# A helical minibinder against the thioesterase THEM4

The surface that this binder covers on acyl-coenzyme A thioesterase THEM4, from Chloroflexota, consists mostly of loops, together with a short stretch of strand and a little helix. It offers a mixture of charged side chains, exposed backbone and small hydrophobic patches.

Target sequence: MTSASASDGAFAGRIYNQICFACGDANGHGLHMRFERDGENAVRCVYVPKPEDQGFPGVVHGGIVAALLDESMAWAMWAWDRALGVTAKMETRYRRSATLDGPLTVRARVESVRGRRIEARAHIEDAQGATIAEATAVFMRFTPEEEQRVSIAIGRGEPSVEG

Starting sequence of the 88-residue binder: SRALLREELDMMAERLARAKAFWKKAVKNKSPEKREAVRRLLDEEGEAEARRIREAVRDNPGITLGELRSAIQDFMVALHLAAEEIAQ

Predicted starting complex, target first:
């Protein structure tokens, strides 16, 4: 049963960690983010908060907001050049609280690349278009050998936890 | 466990109720045609999809919590995007 054809959708041919907290289908505690291309080096994700995402009552926890920003920037790297890497630094400015009442739209893009160092930015808007938060980050791209090993490991498609 | 799946389905119902409140308010001052389209989307199509998800859980003893949560997120995203299109 799949009624959500919103995205075959995650990007044709992308292989990703099935238990990733942010985008993994098999992670029962995850966010299950879905991404669409939003330009050659940019992505968009519409995320509907769950009650379990709360910090203070009715307010999405700042850590969830940060995870939305971080994962979106990583997916922008994939959109740009199928790049995989790790977050080395992330700076986040929280502009207003996110509530549970409506969708959040996250947009991210790659801004610059210098060797293996990739700079990206992202922001989140609520349904009225108000900015919830914004971030910049530095990622360190895996070497080609590391990318190949990671891609192979992800391509096996096995969850790290049976269940 | 089946208990966690039931809790997730209860939360889905709550999330659907929030979506209804949000979008009915968002279209309050829009044309009657837009208000009716949002109502049909939320009260008819949304409820039907929620029912299909509940039935899928009932009928698939092997469904995992991750699979259910993924399906519910996809449902909620699709619902909100459709509502946004109508409301614009």

The binder approaches with its first and third helices. Helix 1 reaches from target Glu52 to the loops bearing Asp101 and Ala127, while helix 3 crosses target His32, Arg34 and the stretch from Val46 to Val48.

All structures and outcomes here come from computational prediction, and none from measurement. Each round makes two swaps in the best design so far, called the reference, and they are carried forward only if the variant improves on it.

## Helix 3 and the loop around target His32

Round 1 changes glutamine 73 to glycine and histidine 80 to phenylalanine. Gln73 lies against target His32 and Tyr47 and hydrogen-bonds to the backbone of Val48, while His80 rests on target Val48 and Pro103. The result is a large predicted loss, and the binder can no longer be placed reliably. Glycine removes a hydrogen-bonding side chain and tends to destabilize helices, a plausible cause, although the phenylalanine may contribute.

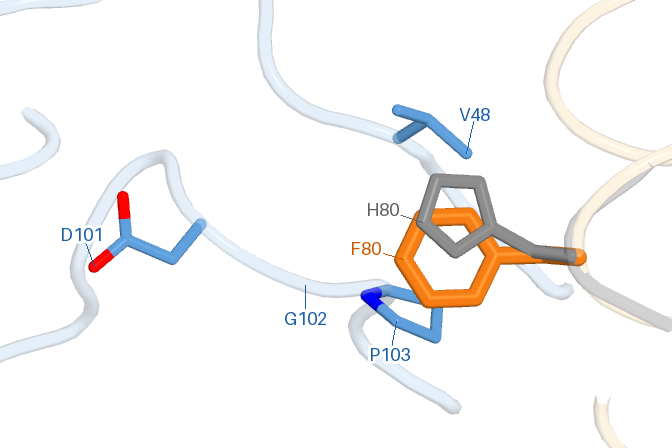
Histidine 80 (gray) to phenylalanine (orange), with the variant laid onto the earlier pose beside target Val48, Asp101, Gly102 and Pro103 (blue). Here and below, any dashes link polar atoms that lie close in one sampled model; some don't hold up in repeat predictions, and the text doesn't count them.

Round 2 swaps arginine 69 to phenylalanine and methionine 76 to phenylalanine. Arg69 forms a salt bridge with target Glu52, hydrogen-bonds to the backbone of target Gly28 and touches target His32; Met76 contacts target Val48. The modelled interaction gets much weaker, with no dependable arrangement of the complex. An aromatic ring cannot reproduce arginine's polar bonds, which may explain part of the loss.

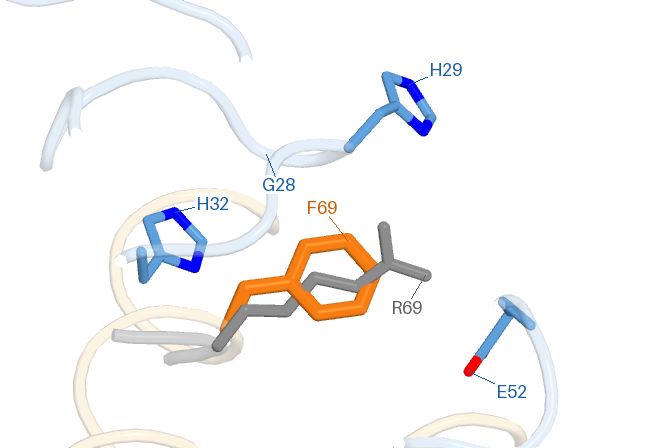
Arginine 69 to phenylalanine, near target Gly28, His29, His32 and Glu52.

In round 3, the swaps are arginine 39 to glutamate and leucine 65 to lysine. Arg39, on helix 2, has no lasting target contact, and Leu65 only grazes target Gly28. The pair is predicted to be beneficial and enters the reference. Lys65 now sits against Gly28 and binder Arg69 reaches target Lys50, despite their like charges, while Glu39 stays out of contact. Lysine may suit this loop because its flexible chain can lie along the backbone with its charge in water.

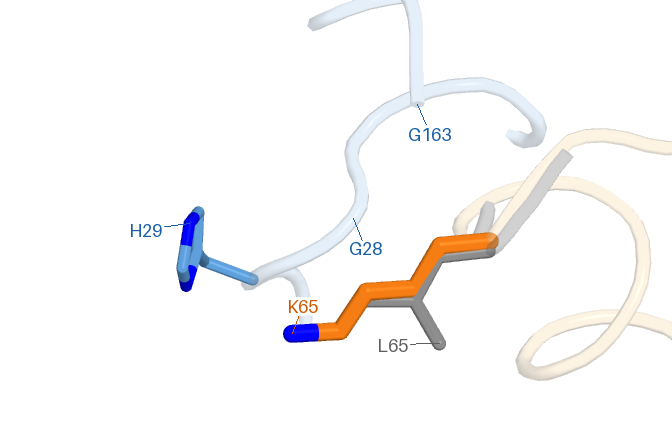
Leucine 65 to lysine, beside target Gly28 and His29.

Round 4 takes arginine 69 to tyrosine and serine 70 to tyrosine. Arg69 contacts target Gly28, His32, Lys50 and Glu52; Ser70 touches target His32 and hydrogen-bonds to target Arg34. A large predicted loss follows, leaving the binder's position uncertain. Two bulky rings probably fit poorly here, and neither supplies the lost positive charge.

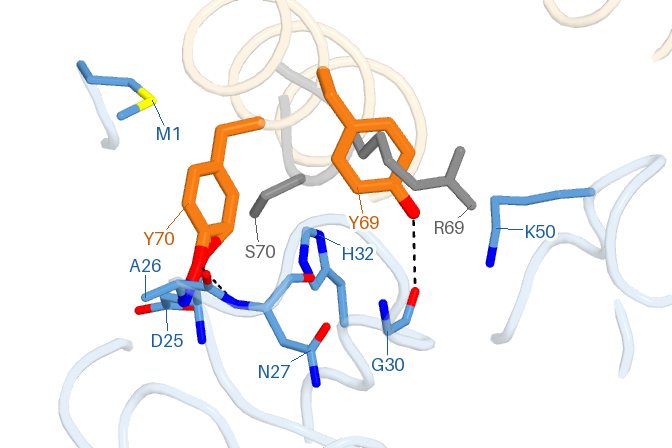
Arginine 69 and serine 70 to tyrosine, with target residues including Asp25, His32 and Lys50.

## Helix 1 and the charged edges of the site

Round 5 changes methionine 12 to histidine and lysine 24 to arginine, both helix 1 positions without persistent target contacts. The modelled interaction gets stronger, and both swaps are kept. Neither new residue engages the target, but binder Glu14 now meets target Pro51, and binder Arg69 loses its packing against target Gly28 and its close charge opposition with target Lys50. Binder Glu7 replaces Glu8 near the like-charged target Glu52. These indirect shifts do not clearly explain the gain.

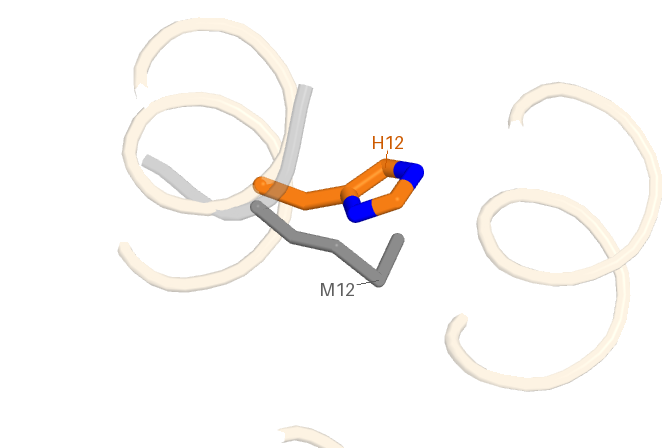
Methionine 12 to histidine, with no target residue close enough to draw.

Round 6 swaps arginine 15 to phenylalanine and methionine 76 to tryptophan. Arg15 hydrogen-bonds to the backbone of target Val48 and lies along target Lys50 and Pro51; Met76 also touches Val48. This combination is predicted to be deleterious. Both rings contact Val48, and Trp76 reaches Lys50, but the hydrogen bond disappears, as does a salt bridge between binder Arg18 and target Asp101. Added hydrophobic bulk apparently fails to compensate.

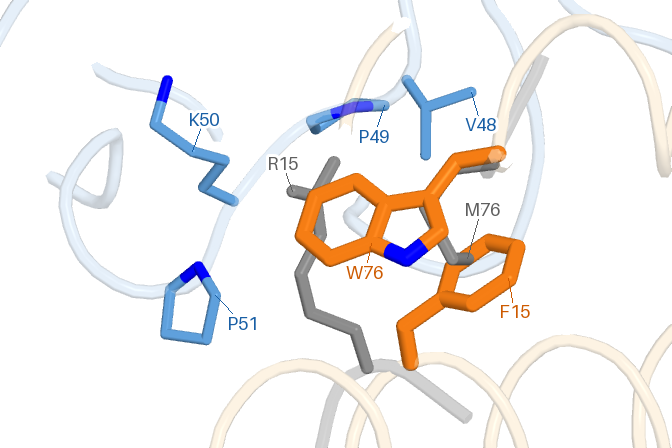
Arginine 15 to phenylalanine and methionine 76 to tryptophan, along target Val48 to Pro51.

Round 7 pairs glutamate 14 to aspartate with aspartate 74 to tryptophan. Glu14 touches target Pro51, and Asp74, on helix 3, forms a salt bridge with target Arg34. The outcome is a predicted loss. The shorter Asp14 no longer reaches Pro51, and Trp74 lies against Arg34 without balancing its charge. Either change could outweigh the contacts gained elsewhere, which include a backbone hydrogen bond between binder Glu67 and target Asp25.

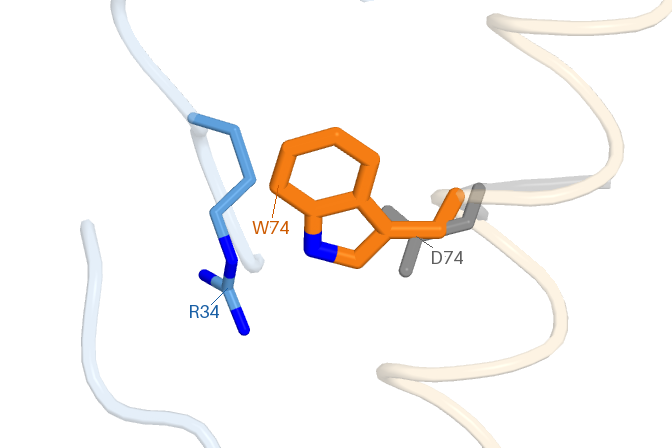
Aspartate 74 to tryptophan, next to target Arg34.

Round 8 changes methionine 11 to phenylalanine and isoleucine 53 to leucine. Met11 rests on target Pro51 and Glu52, whereas Ile53, on helix 2, makes no regular contact. The modelled interaction becomes far weaker. Phe11 retains only Glu52, binder Glu14 also leaves Pro51, and Leu53 remains outside the interface. The rigid ring may displace helix 1, though an effect of Leu53 on the binder's fold cannot be excluded.

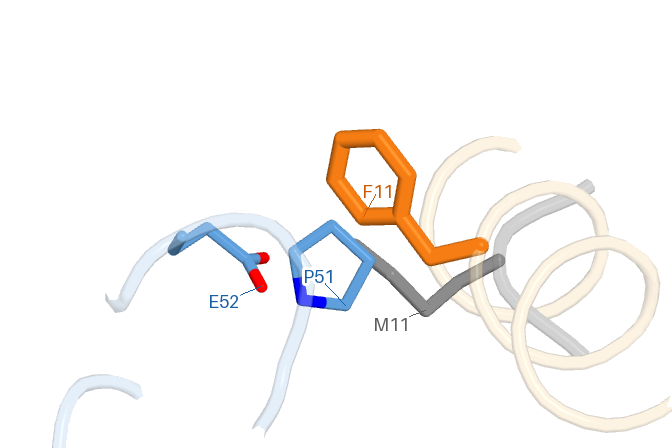
Methionine 11 to phenylalanine, beside target Pro51 and Glu52.

## The loops bearing target Asp25 and Asp101

In round 9, the swaps are phenylalanine 22 to methionine and serine 70 to aspartate. Phe22 covers target Asp101, Gly102 and Ala127. Ser70, in the current reference, hydrogen-bonds to target Asp25 and Arg34 and touches His32. The predicted loss is large, and no well-defined complex emerges. Methionine lacks a flat face to lay on the loop, and aspartate would bring a negative charge near Asp25; either could be responsible.

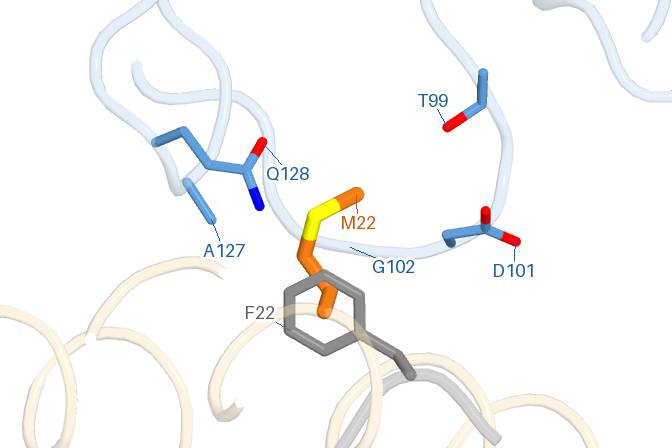
Phenylalanine 22 to methionine, among target residues including Asp101, Gly102 and Ala127.

Round 10 combines phenylalanine 22 to lysine with serine 70 to aspartate, starting from the same loop contacts. It is predicted to be strongly deleterious, again without a reliable placement. Lysine could in principle pair with target Asp101, but it does not rescue the variant. Since both rounds contain Asp70, neither isolates the role of position 22.

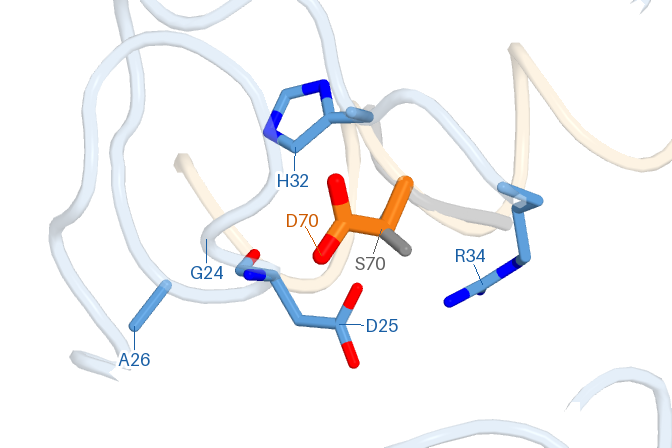
Serine 70 to aspartate, with the variant laid onto the earlier pose near target Asp25, His32 and Arg34.

Round 11 takes phenylalanine 22 to histidine and serine 70 to histidine, replacing the residues that meet target Gly102 and Asp25, respectively. The modelled interaction weakens sharply, and the binding geometry is unresolved. Histidine keeps a ring at position 22, but a smaller and more polar one, and it may be too large for the space that serine occupies.

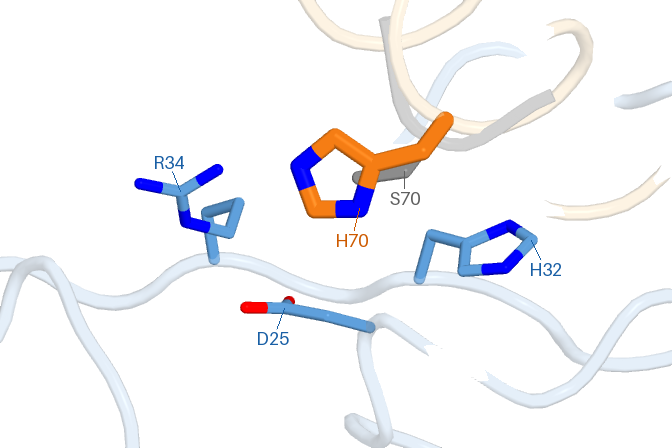
Serine 70 to histidine, with target Asp25, His32 and Arg34.

Round 12 changes serine 70 to leucine and valine 77 to methionine. Ser70 sits among target Asp25, His32 and Arg34, and Val77 touches target Val46. The pair brings a large predicted loss, with no trustworthy model of the complex. Every replacement for Ser70 so far is bigger than serine, which suggests limited room, although each comes with a second swap.

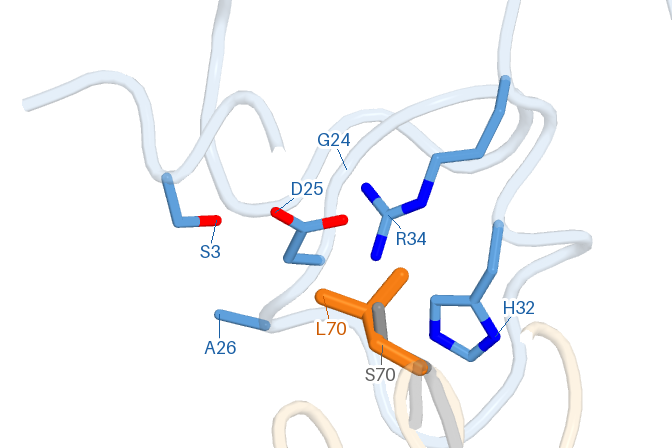
Serine 70 to leucine, with the variant superimposed on the earlier pose beside target Asp25, His32 and Arg34.

Round 13 swaps lysine 65 to leucine and glutamate 67 to glutamine. Lys65 lies on target Gly28, and Glu67 just brushes target Asp25. The modelled interaction gets much weaker. Leu65 still contacts Gly28, and Gln67 gains a backbone-to-backbone hydrogen bond with Asp25, but binder Met11 leaves target Pro51 and Glu52. The local contacts explain little, though this result and round 3 are both consistent with a preference for lysine at position 65.

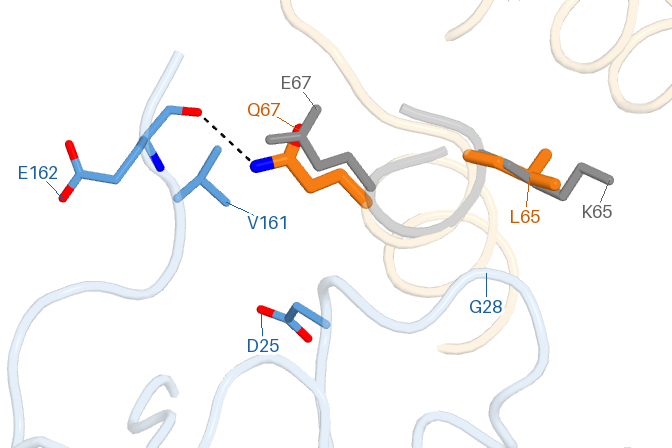
Lysine 65 to leucine and glutamate 67 to glutamine, near target Asp25 and Gly28.

## The two helices around target Val48

Round 14 changes aspartate 10 to glutamate on helix 1 and isoleucine 72 to aspartate on helix 3. Neither original residue consistently touches the target. There is a predicted gain, and this variant becomes the reference. The new residues also make no lasting contact, but binder Arg15 moves its backbone hydrogen bond from target Val48 to Pro49, binder Phe22 extends onto target Pro103, and binder Met11 leaves target Pro51 and Glu52. A small repositioning of helix 1 may be responsible, though its cause is unclear.

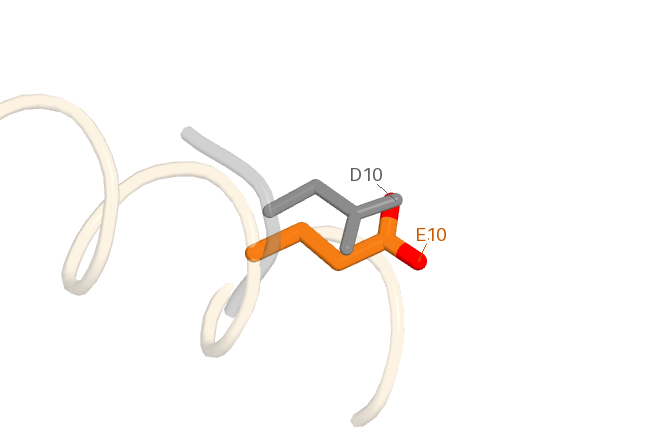
Aspartate 10 to glutamate, with no target residue near enough to show.

Round 15 pairs phenylalanine 22 to leucine with arginine 69 to lysine. Phe22 covers target Asp101, Gly102, Pro103 and Ala127, and Arg69 forms its salt bridge with target Glu52. Together the swaps are predicted to be highly deleterious. Lys69 preserves the salt bridge, whereas Leu22 only skims the loop and misses Ala127. The missing aromatic surface is therefore the likelier cause, although it is not tested alone.

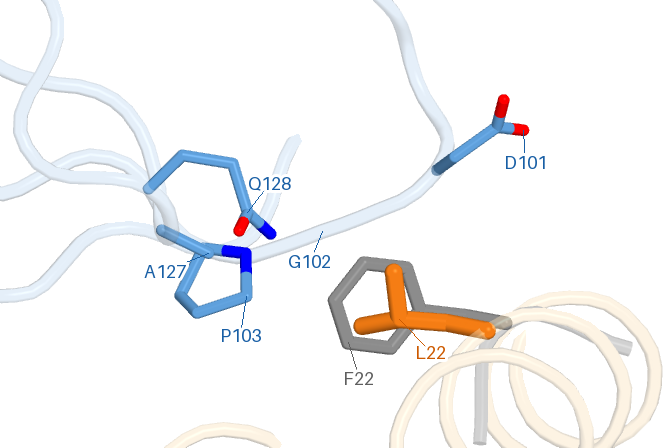
Phenylalanine 22 to leucine, facing target Asp101, Gly102, Pro103, Ala127 and Gln128.

Round 16 takes glycine 66 to leucine and glutamine 73 to serine. Gly66 lightly touches target Asp25 through Gly28 and His32. Gln73 contacts target His32, Tyr47 and Val48, hydrogen-bonding to the Val48 backbone. The predicted loss is large, and the binder has no clear position. Leucine may crowd the loop, while serine, like glycine in round 1, probably cannot span the distance that glutamine bridges.

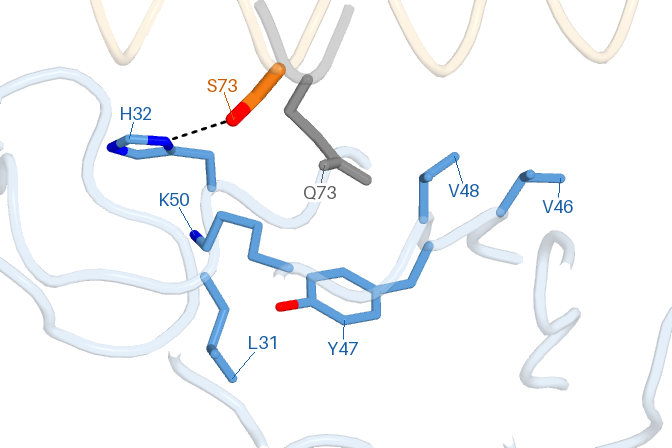
Glutamine 73 to serine, among target residues including His32, Tyr47 and Val48.

## The interface as a whole

The best design comes from round 14, and its modelled interaction is much stronger than that of the starting design, with a confidently predicted interface. It carries Glu39 and Lys65 from round 3, His12 and Arg24 from round 5, and Glu10 and Asp72 from round 14.

Final sequence: SRALLREELEMHAERLARAKAFWRKAVKNKSPEKREAVERLLDEEGEAEARRIREAVRDNPGITKGELRSADQDFMVALHLAAEEIAQ

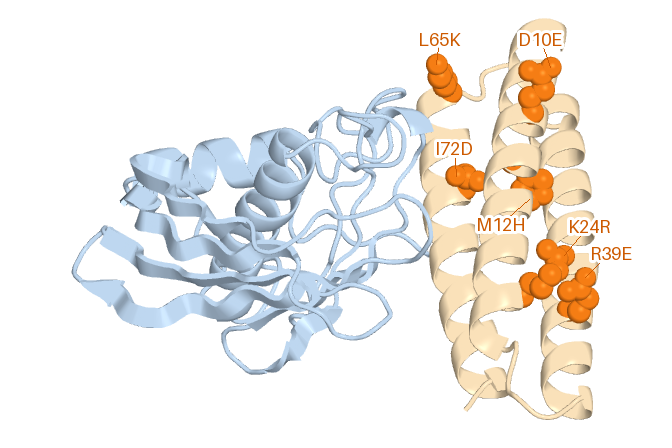
The final complex, with the target pale blue, the binder pale orange and side chains that differ from the start as orange spheres.

The predictions favor preserving the central contacts and varying their surroundings: of the retained swaps, only Lys65 steadily touches the target. Because all swaps come in pairs, preferences at single positions remain inferences.

On helix 3, the predictions favor a long polar side chain, Gln73, reaching the backbone of target Val48, and a small one, Ser70, beside target Asp25 and His32. Binder Arg69 and Asp74 complement the charges of target Glu52 and Arg34, and Lys65 lies on target Gly28. Binder Met76, Val77 and His80 cover the hydrophobic patch of target Val46, Val48 and Pro103. On helix 1, they favor the flat ring of Phe22 over the loop around target Gly102, a long hydrogen-bond donor in Arg15, and enough reach in Glu14 and Arg18 to meet target Pro51 and Leu100.

The predictions argue against added bulk at binder positions 66 and 70, a shortened side chain at 73, replacement of Phe22, and aromatic rings in place of Met11, Met76 or the charged residues at 15, 69 and 74.